# Shaping a nanobody against a Flavobacterium nucleotidyltransferase domain

The target is a nucleotidyltransferase domain-containing protein from Flavobacterium, possibly just one domain of it. The site is mostly helical and mixes hydrophobic side chains with polar and charged ones.

Target sequence: MKNFEIYTKWISDNINSENFLLAFVFGSVVRNVENPNDCDLLLVTKLQTNSDLWKLMRMENEVLKQKFYTNFELELSIQLLSEEEFSEDLSFIKLTLKSPKILLINKLNIK

Starting nanobody: DVQLVESGGGLVQPGGSLRLSCAASESTLSKYYNAWYRQGPGEQRELVAVIGRYGNLYYADSVKGRFTISRDNAKNMVYLLMSNLRPEDTAVYYCNRLGSTPWGQGTQVTVSS

In silico complex, binder last:
């Protein structure tokens, strides 16, 4: 039984797939590290950065993190990107995309 | 596919109030962001209010303090309570899940003396 599957299933059931273009889990949880420090989640949305709507989504993510911790006693670390930010050639994004990951939402058809 | 149906519009005098209703065809409103938009004559559709999955709220600056979005999960309804209405609030109002659902016919609100 794979430990990360309980995390990824919970996240899939608790995020709004209609408003995200991409969602995946990466980092130590995916590498099956025996005692991961956190669960890393990347989210890409079509919403513009620095808007009040962006702030609403960040507040919603804080509640998601609290609920995850209550269920698993593990921190959920969330990176929220706009589509524009995701398309930028940033080293963090490039390294994360090359790493093992579990795709939850893939409207951008990444590999 | 979910269908969202708007109702509750009408003719009202400036300073008046209306409550718009949005009925969903399925009982999973709490899983989604729910939003109201409006489109005035000759204008582009604009976002008015959002209620997030966990109840966090957004309002456009033009309606802050006058409009209230709410949700009743048991009745599968989203509401927009509009108070202190102004002629510039005249528009067709639509509910949607932040642009991710088909647009309904909307409900007309007309604020006129």
């Amino acid at each position: 039984m794979k430990n990360f599957e309980i995390y990824t299933k919970w996240i899939s059931d608790n995020i709004n797939s209609e408003n995200f273009l991409l969602a995946f889990v990466f980092g130590s949880v995916v590498r099956n590290v025996e005692n991961p420090n956190d669960c890393d989640l990347l989210l890409v949305t079509k919403l513009q950065t620095n808007s009040d709507l962006w702030k609403l989504m960040r507040m919603e993510n804080e509640v998601l993190k609290q609920k995850f911790y209550t269920n698993f006693e593990l921190e959920l670390s969330i990176q929220l990107l706009s589509e524009e930010e995701f398309s930028e050639d940033l080293s963090f994004i490039k390294l994360t995309l090359k790493s093992p990951k579990i795709l939850l939402i893939n409207k951008l058809n990444i590999k | 596919d979910v269908q969202l149906v708007e109702s509750g519009g009408g003719l009202v005098q400036p300073g008046g109030s209306l409550r718009l209703s949005c009925a969903a065809s399925e009982s999973t409103l709490s899983k989604y962001y729910n939003a109201w938009y409006r489109q005035g004559p000759g204008e582009q559709r604009e976002l008015v209010a959002v209620i997030g999955r966990y109840g966090n709220l957004y309002y456009a600056d033009s309606v802050k303090g006058r409009f209230t979005i709410s949700r009743d999960n048991a009745k599968n309804m989203v509401y927009l309570l509009m108070s202190n209405l102004r002629p510039e609030d005249t528009a067709v109002y639509y509910c949607n899940r932040l642009g991710s659902t088909p647009w309904g016919q909307g409900t007309q609100v007309t604020v006129s003396s």

Every structure and binding outcome here comes from computation, not experiment. Numbering runs sequentially along each chain rather than following an antibody scheme. Each variant carries replacements in the template, the best nanobody so far, which changes only when a variant outranks it.

## Y54L and Y58F

Problem: How does the starting nanobody fare with Y54L and Y58F in CDR2?

Solution: It ranks far worse and cannot be placed confidently. In the template, Tyr54 hydrogen-bonds to the target's Asn14 backbone and lies against its Glu60, Val63, Leu64 and Lys67, while Tyr58 meets target Asp52 and Leu53. Leucine cannot supply that bond, which may contribute.

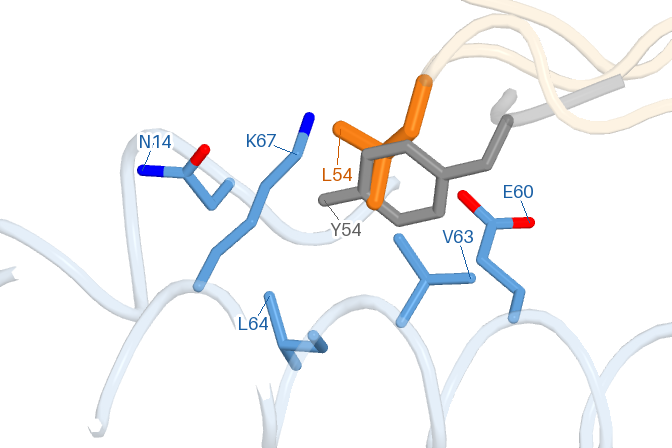
Y54L near target Asn14, Glu60 and Val63, with the old side chain gray, the new one orange and target residues blue. In every panel, a dashed line is a polar contact in that particular model; a bond that most other predictions lack is treated as absent in the text.

## Y33H and L57A

Problem: What follows from Y33H in CDR1 and L57A in CDR2?

Solution: A large predicted loss follows, with no reliable binding geometry. Tyr33 covers target Leu56, Met57 and Glu60, whereas binder Leu57 only grazes the site. The smaller, more polar histidine probably suits this partly hydrophobic patch less well.

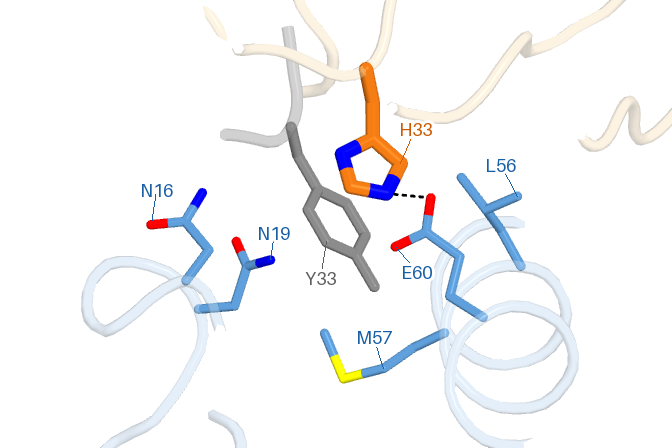
Y33H beside target Leu56, Met57 and Glu60.

## Y54N, N56D, L57M and R97K

Problem: Where do Y54N, N56D and L57M rank alongside R97K in CDR3?

Solution: They rank far worse, leaving the complex uncertain. Asn56 hydrogen-bonds to target Glu60, which aspartate might repel. The Tyr54 ring also goes, and lysine may not reproduce Arg97's salt bridge to target Glu18.

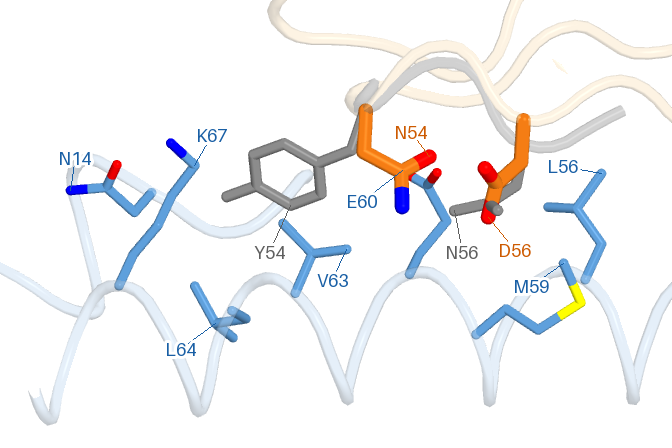
Y54N and N56D overlaid on the template's pose, near target Glu60 and Val63.

## Y32T, L98K and G99L

Problem: Does Y32T in CDR1 help when joined by L98K and G99L in CDR3?

Solution: No, the predicted loss is large, and no dependable arrangement emerges. Tyr32 rests against target Asn16 and Glu18, which threonine may be too short to reach. Binder Leu98 and Gly99 make only marginal contact, so their part is unclear.

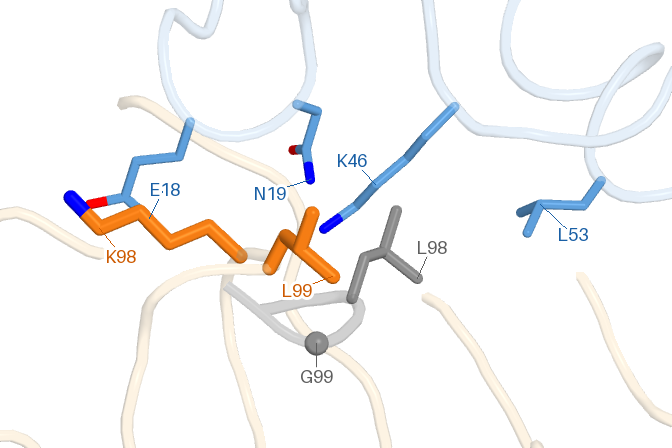
G99L and L98K on the template's pose, near target Asn19, Lys46 and Leu53.

## Y33W, N56F and S100G

Problem: What do Y33W, N56F and S100G, one in each CDR, do together?

Solution: They bring a predicted gain and form the new template. Trp33 keeps tyrosine's partners, reaches target Asn19, Leu47 and Leu53, and hydrogen-bonds to Glu60. Phe56 gives up asparagine's bonds to target Glu60 but extends its packing from Met59 and Glu60 to Leu56 and Val63. Broader aromatic coverage plausibly outweighs losing those bonds and Ser100's bond to target Glu18.

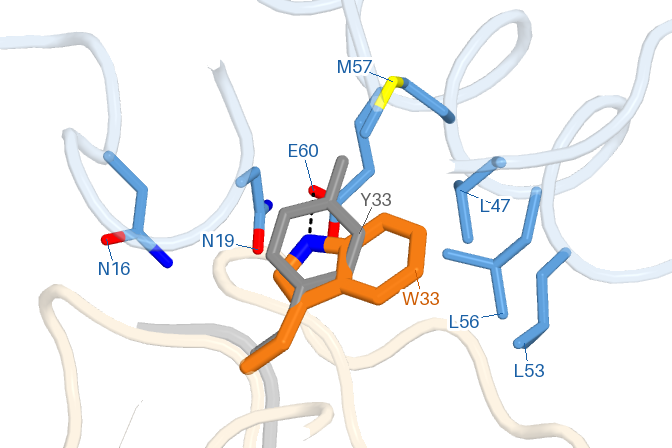
Y33W among target Asn19, Leu47, Leu53 and Glu60.

## Y32I and Y54Q

Problem: How does this template respond to Y32I and Y54Q?

Solution: The variant ranks far worse and lacks a credible fit. It removes rings that lie against target Asn16 and Glu18 on one side and Glu60, Val63 and Lys67 on the other. Either removal could be responsible.

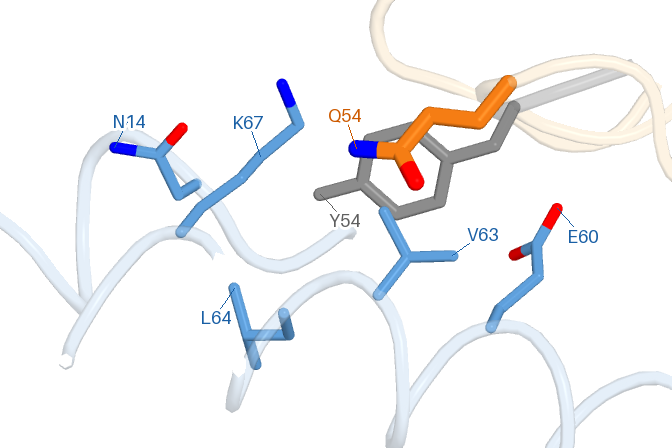
Y54Q on the template's pose, near target Glu60, Val63 and Lys67.

## W33L and Y54K

Problem: What is the effect of W33L with Y54K?

Solution: The predicted loss is large, with no trustworthy placement. Leucine lacks Trp33's breadth and its hydrogen-bond donor for target Glu60, while lysine may put unwelcome positive charge near target Lys67.

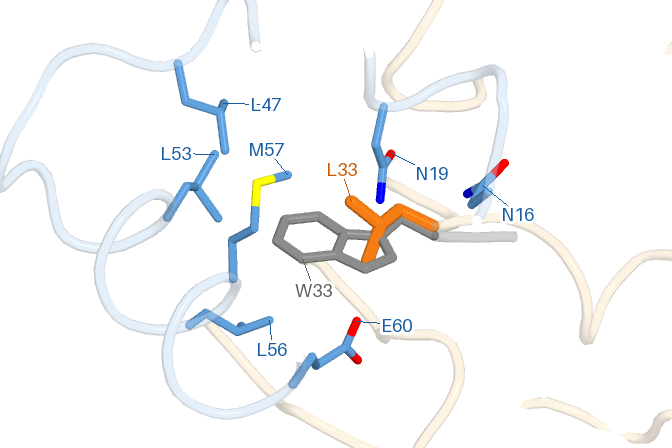
W33L on the template's pose, near target Leu56, Met57 and Glu60.

## W33N, R53L, Y54W and G100K

Problem: How do W33N, R53L, Y54W and G100K compare with the template?

Solution: They rank far worse, and the interface is unresolved. Asparagine probably cannot cover Trp33's hydrophobic patch, leucine cannot make Arg53's bond to the target's Asn14 backbone, and tryptophan may crowd Tyr54's space.

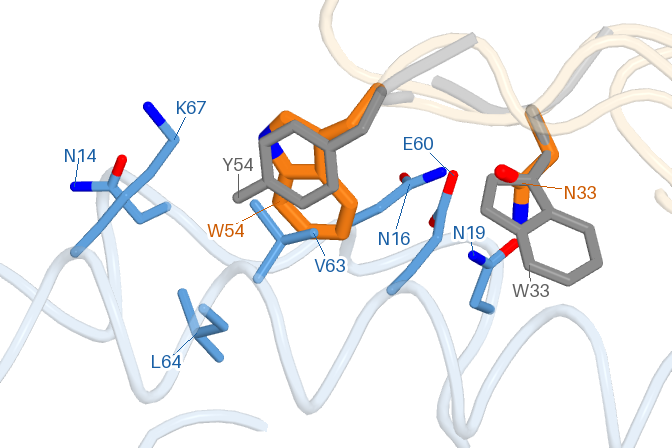
W33N and Y54W on the template's pose, near target Asn19, Glu60 and Val63.

## Y54H, F56L and R97N

Problem: Do Y54H, F56L and R97N raise or lower the ranking?

Solution: They lower it sharply, giving no convincing complex. Tyr54 and Phe56 both press on target Glu60 and Val63, and Arg97 on target Glu18. Each replacement is smaller, suggesting lost packing.

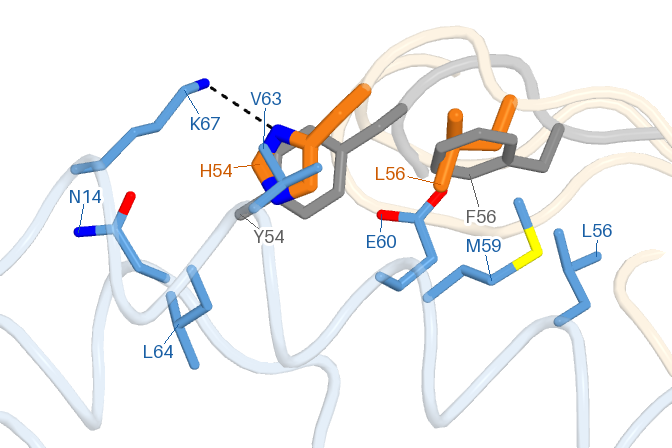
Y54H and F56L beside target Met59, Glu60 and Val63.

## K31R, W33K and G55Y

Problem: What happens with K31R, W33K and G55Y?

Solution: A large predicted loss results, with the nanobody's position in doubt. Binder Lys31 and Gly55 only brush the target. Trading Trp33's broad ring for a flexible, charged chain seems the likeliest cause, though bulk at 55 could also interfere.

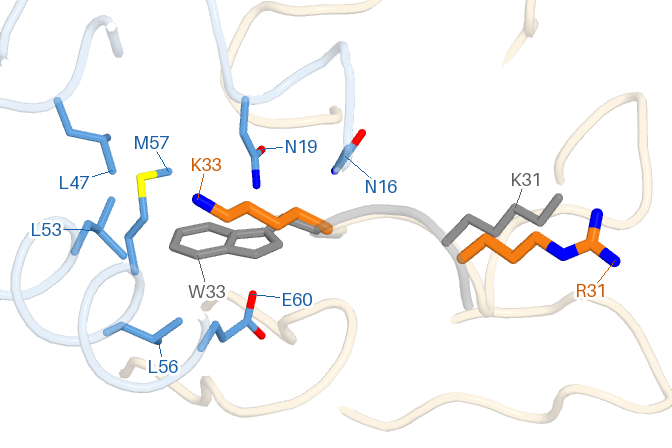
W33K and K31R on the template's pose, near target Asn16, Met57 and Glu60.

## Y32H, R53N, Y58L and L98F

Problem: Where does a variant with Y32H, R53N, Y58L and L98F land?

Solution: It ranks better and becomes the template. His32 hydrogen-bonds to target Glu18, and Phe98 settles against target Leu47 and Leu53, where leucine made little contact. Binder Leu58 keeps tyrosine's partners. The additions may outweigh losing Arg53's bond to target Asn14 and the packing of Trp33 and Val50 against target Leu53.

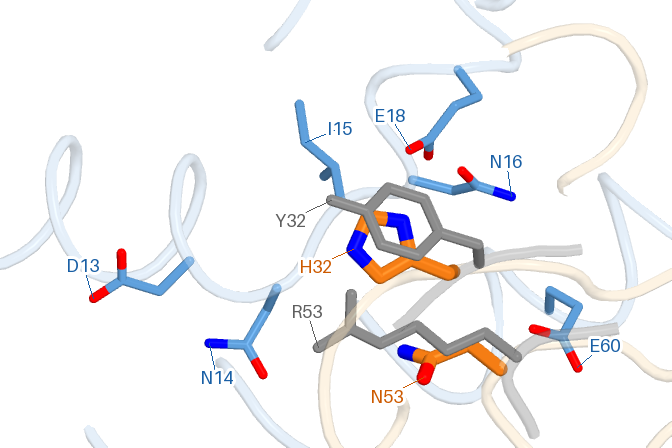
R53N and Y32H near target Asn14, Asn16 and Glu18.

## G55N and F56I

Problem: How do the CDR2 neighbours G55N and F56I fare?

Solution: They rank worse. Asn55 finds no lasting partner, and Ile56 keeps target Leu56, Met59 and Glu60 but misses Val63. Tyr54 also loses its backbone bond to target Glu60, suggesting that the loop sits less snugly.

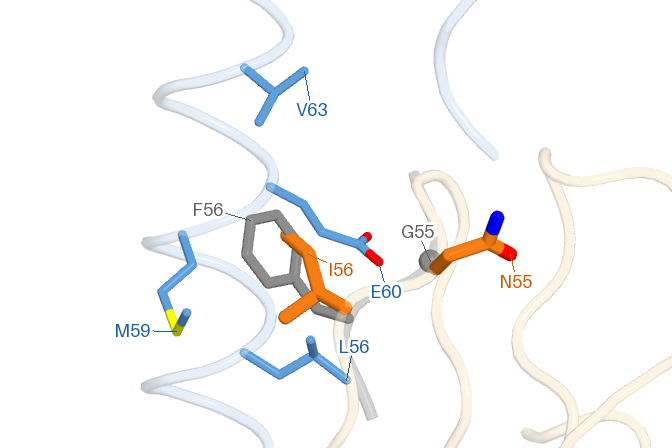
F56I and G55N beside target Leu56, Met59, Glu60 and Val63.

## W33L and Y54V

Problem: What comes of pairing W33L with Y54V?

Solution: The pair gives a large predicted loss and no reliable docking. Trp33 and Tyr54 together span the target helix from Leu56 to Lys67. Both replacements are hydrophobic but smaller, so hydrophobicity alone appears insufficient.

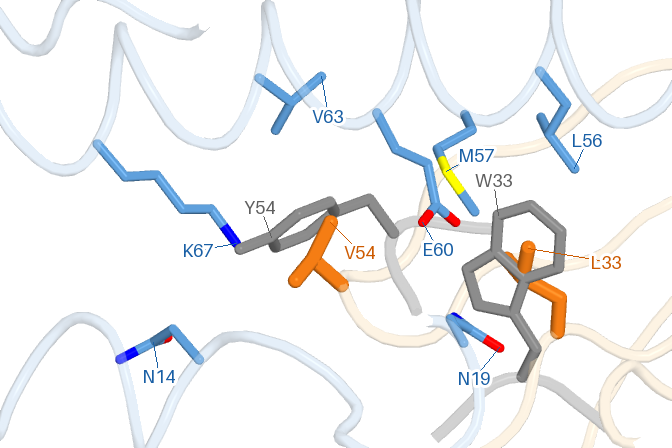
W33L and Y54V near target Leu56, Glu60 and Lys67.

## W33F, G52R, L57P and L58I

Problem: Is the template improved by W33F, G52R, L57P and L58I?

Solution: No, the variant ranks far worse, without a clear binding mode. Phenylalanine cannot make Trp33's bond to target Glu60. Arginine may not fit where Gly52 skims that glutamate, and proline could distort CDR2.

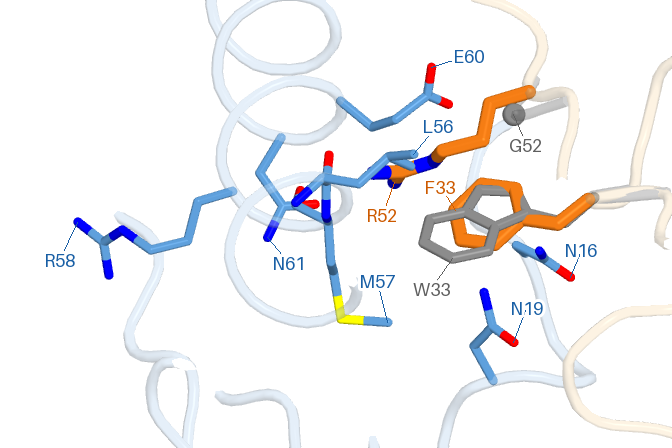
W33F and G52R on the template's pose, near target Met57, Glu60 and Asn61.

## G52S and L58Y

Problem: What do G52S and L58Y do in CDR2?

Solution: They yield a predicted gain, and both carry forward. Ser52 packs against and hydrogen-bonds to target Glu60, which glycine scarcely reached. The restored Tyr58 meets target Asp52 and Leu53 just as leucine did, so serine is the likelier contributor, though it is not tested alone.

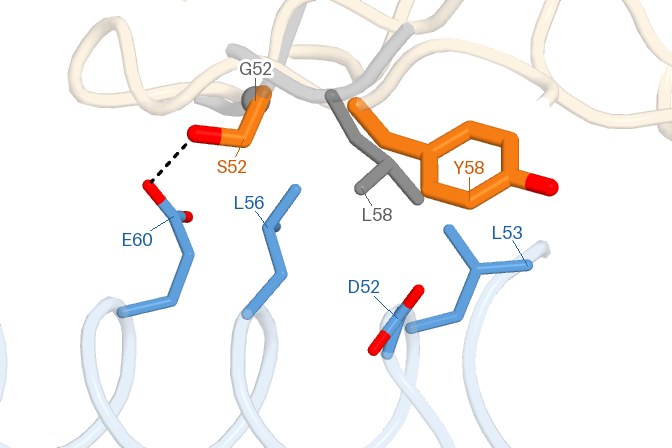
L58Y and G52S beside target Asp52, Leu53 and Glu60.

## H32Y and L57T

Problem: How does H32Y rank in combination with L57T?

Solution: The combination ranks worse. His32 now hydrogen-bonds to target Asn16 and Glu18, whereas tyrosine merely leans on them, although Arg97 regains its salt bridge to that glutamate. Binder position 57 hardly contacts the target either way, so contacts reveal little about threonine's role.

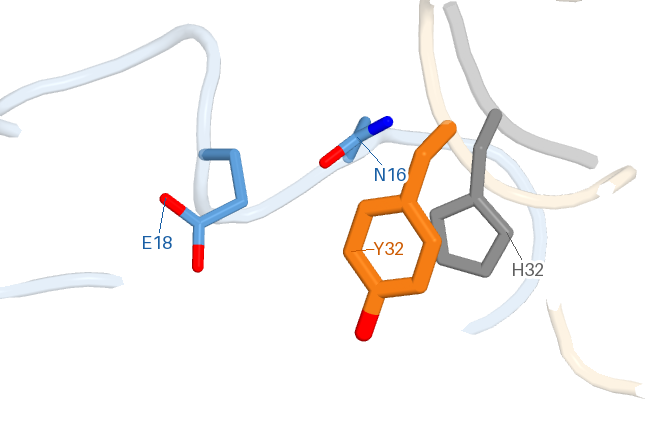
H32Y beside target Asn16 and Glu18.

## H32Y and N53R

Problem: What if H32Y comes with N53R instead?

Solution: The ranking is about unchanged, and the template stays. Tyr32 loses histidine's hydrogen bonds, but Arg53 bonds to the backbone and side chain of target Asn14, which Asn53 only grazed. The effects may cancel.

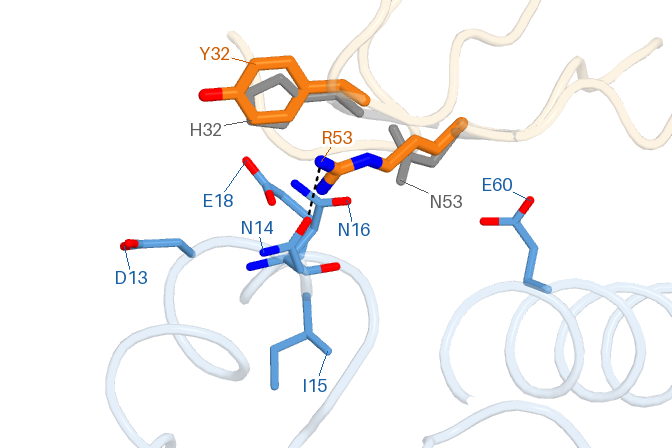
N53R and H32Y near target Asn14, Asn16 and Glu18.

## W33G, V50T, S52G and F56W

Problem: What results from W33G, V50T, S52G and F56W?

Solution: The result is a large predicted loss with no secure placement. The glycines remove the Trp33 and Ser52 side chains that bond to target Glu60, and a larger ring at binder position 56 apparently cannot compensate.

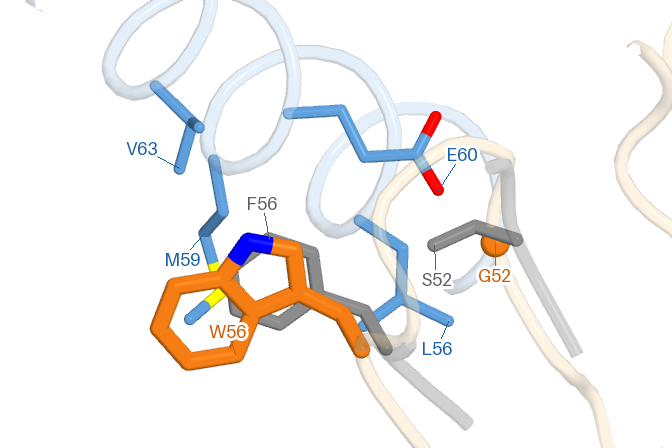
F56W and S52G beside target Met59, Glu60 and Val63.

## W33Y, F56L, R97N and G100D

Problem: How does the template take W33Y, F56L, R97N and G100D?

Solution: The variant ranks far worse, its geometry uncertain. Tyr33 served in the starting nanobody, so the combination probably matters: smaller side chains replace both Trp33 and Phe56, while Asp100 may repel target Glu18.

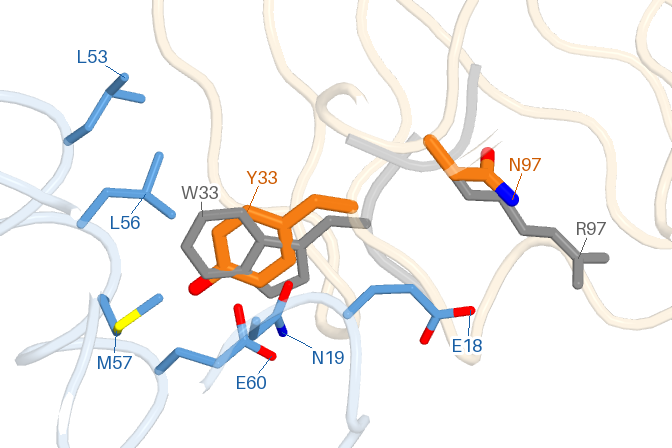
W33Y and R97N near target Glu18, Asn19 and Glu60.

## What this target wants

The best design is the template formed by G52S and L58Y. It ranks far better than the start, has a confidently predicted interface, and carries Y32H, Y33W, G52S, R53N, N56F, L98F and S100G overall.

Final nanobody: DVQLVESGGGLVQPGGSLRLSCAASESTLSKHWNAWYRQGPGEQRELVAVISNYGFLYYADSVKGRFTISRDNAKNMVYLLMSNLRPEDTAVYYCNRFGGTPWGQGTQVTVSS

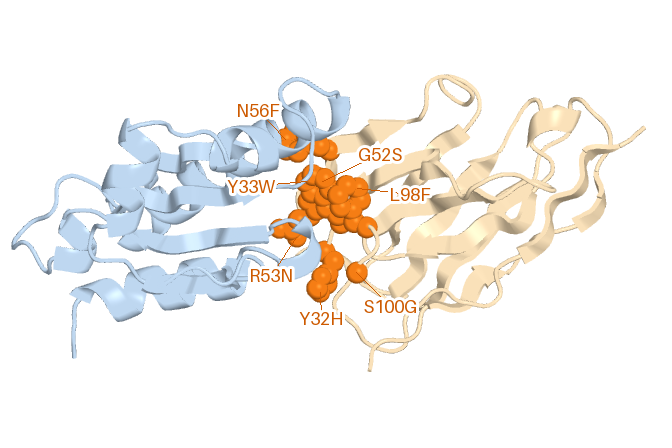
The final complex, with the target pale blue, the binder pale orange and side chains that differ from the start as orange spheres.

The predictions favor aromatic coverage of the target helix from Leu56 to Lys67, supplied by binder Trp33, Tyr54 and Phe56. Within that patch, target Glu60 takes hydrogen bonds from Trp33, the small Ser52 and the Tyr54 backbone. At the edges, the favored design sets Phe98 against target Leu47 and Leu53, Tyr58 against target Asp52 and Leu53, and a hydrogen-bonding His32 beside target Asn16 and Glu18.

The predictions disfavor shrinking Trp33, replacing Tyr54 or Phe56, and adding acidic residues near the target's glutamates. Every variant altering binder Leu57 also ranks worse, which its slight contact does not explain. Because replacements always come in groups, these preferences for individual positions remain inferences.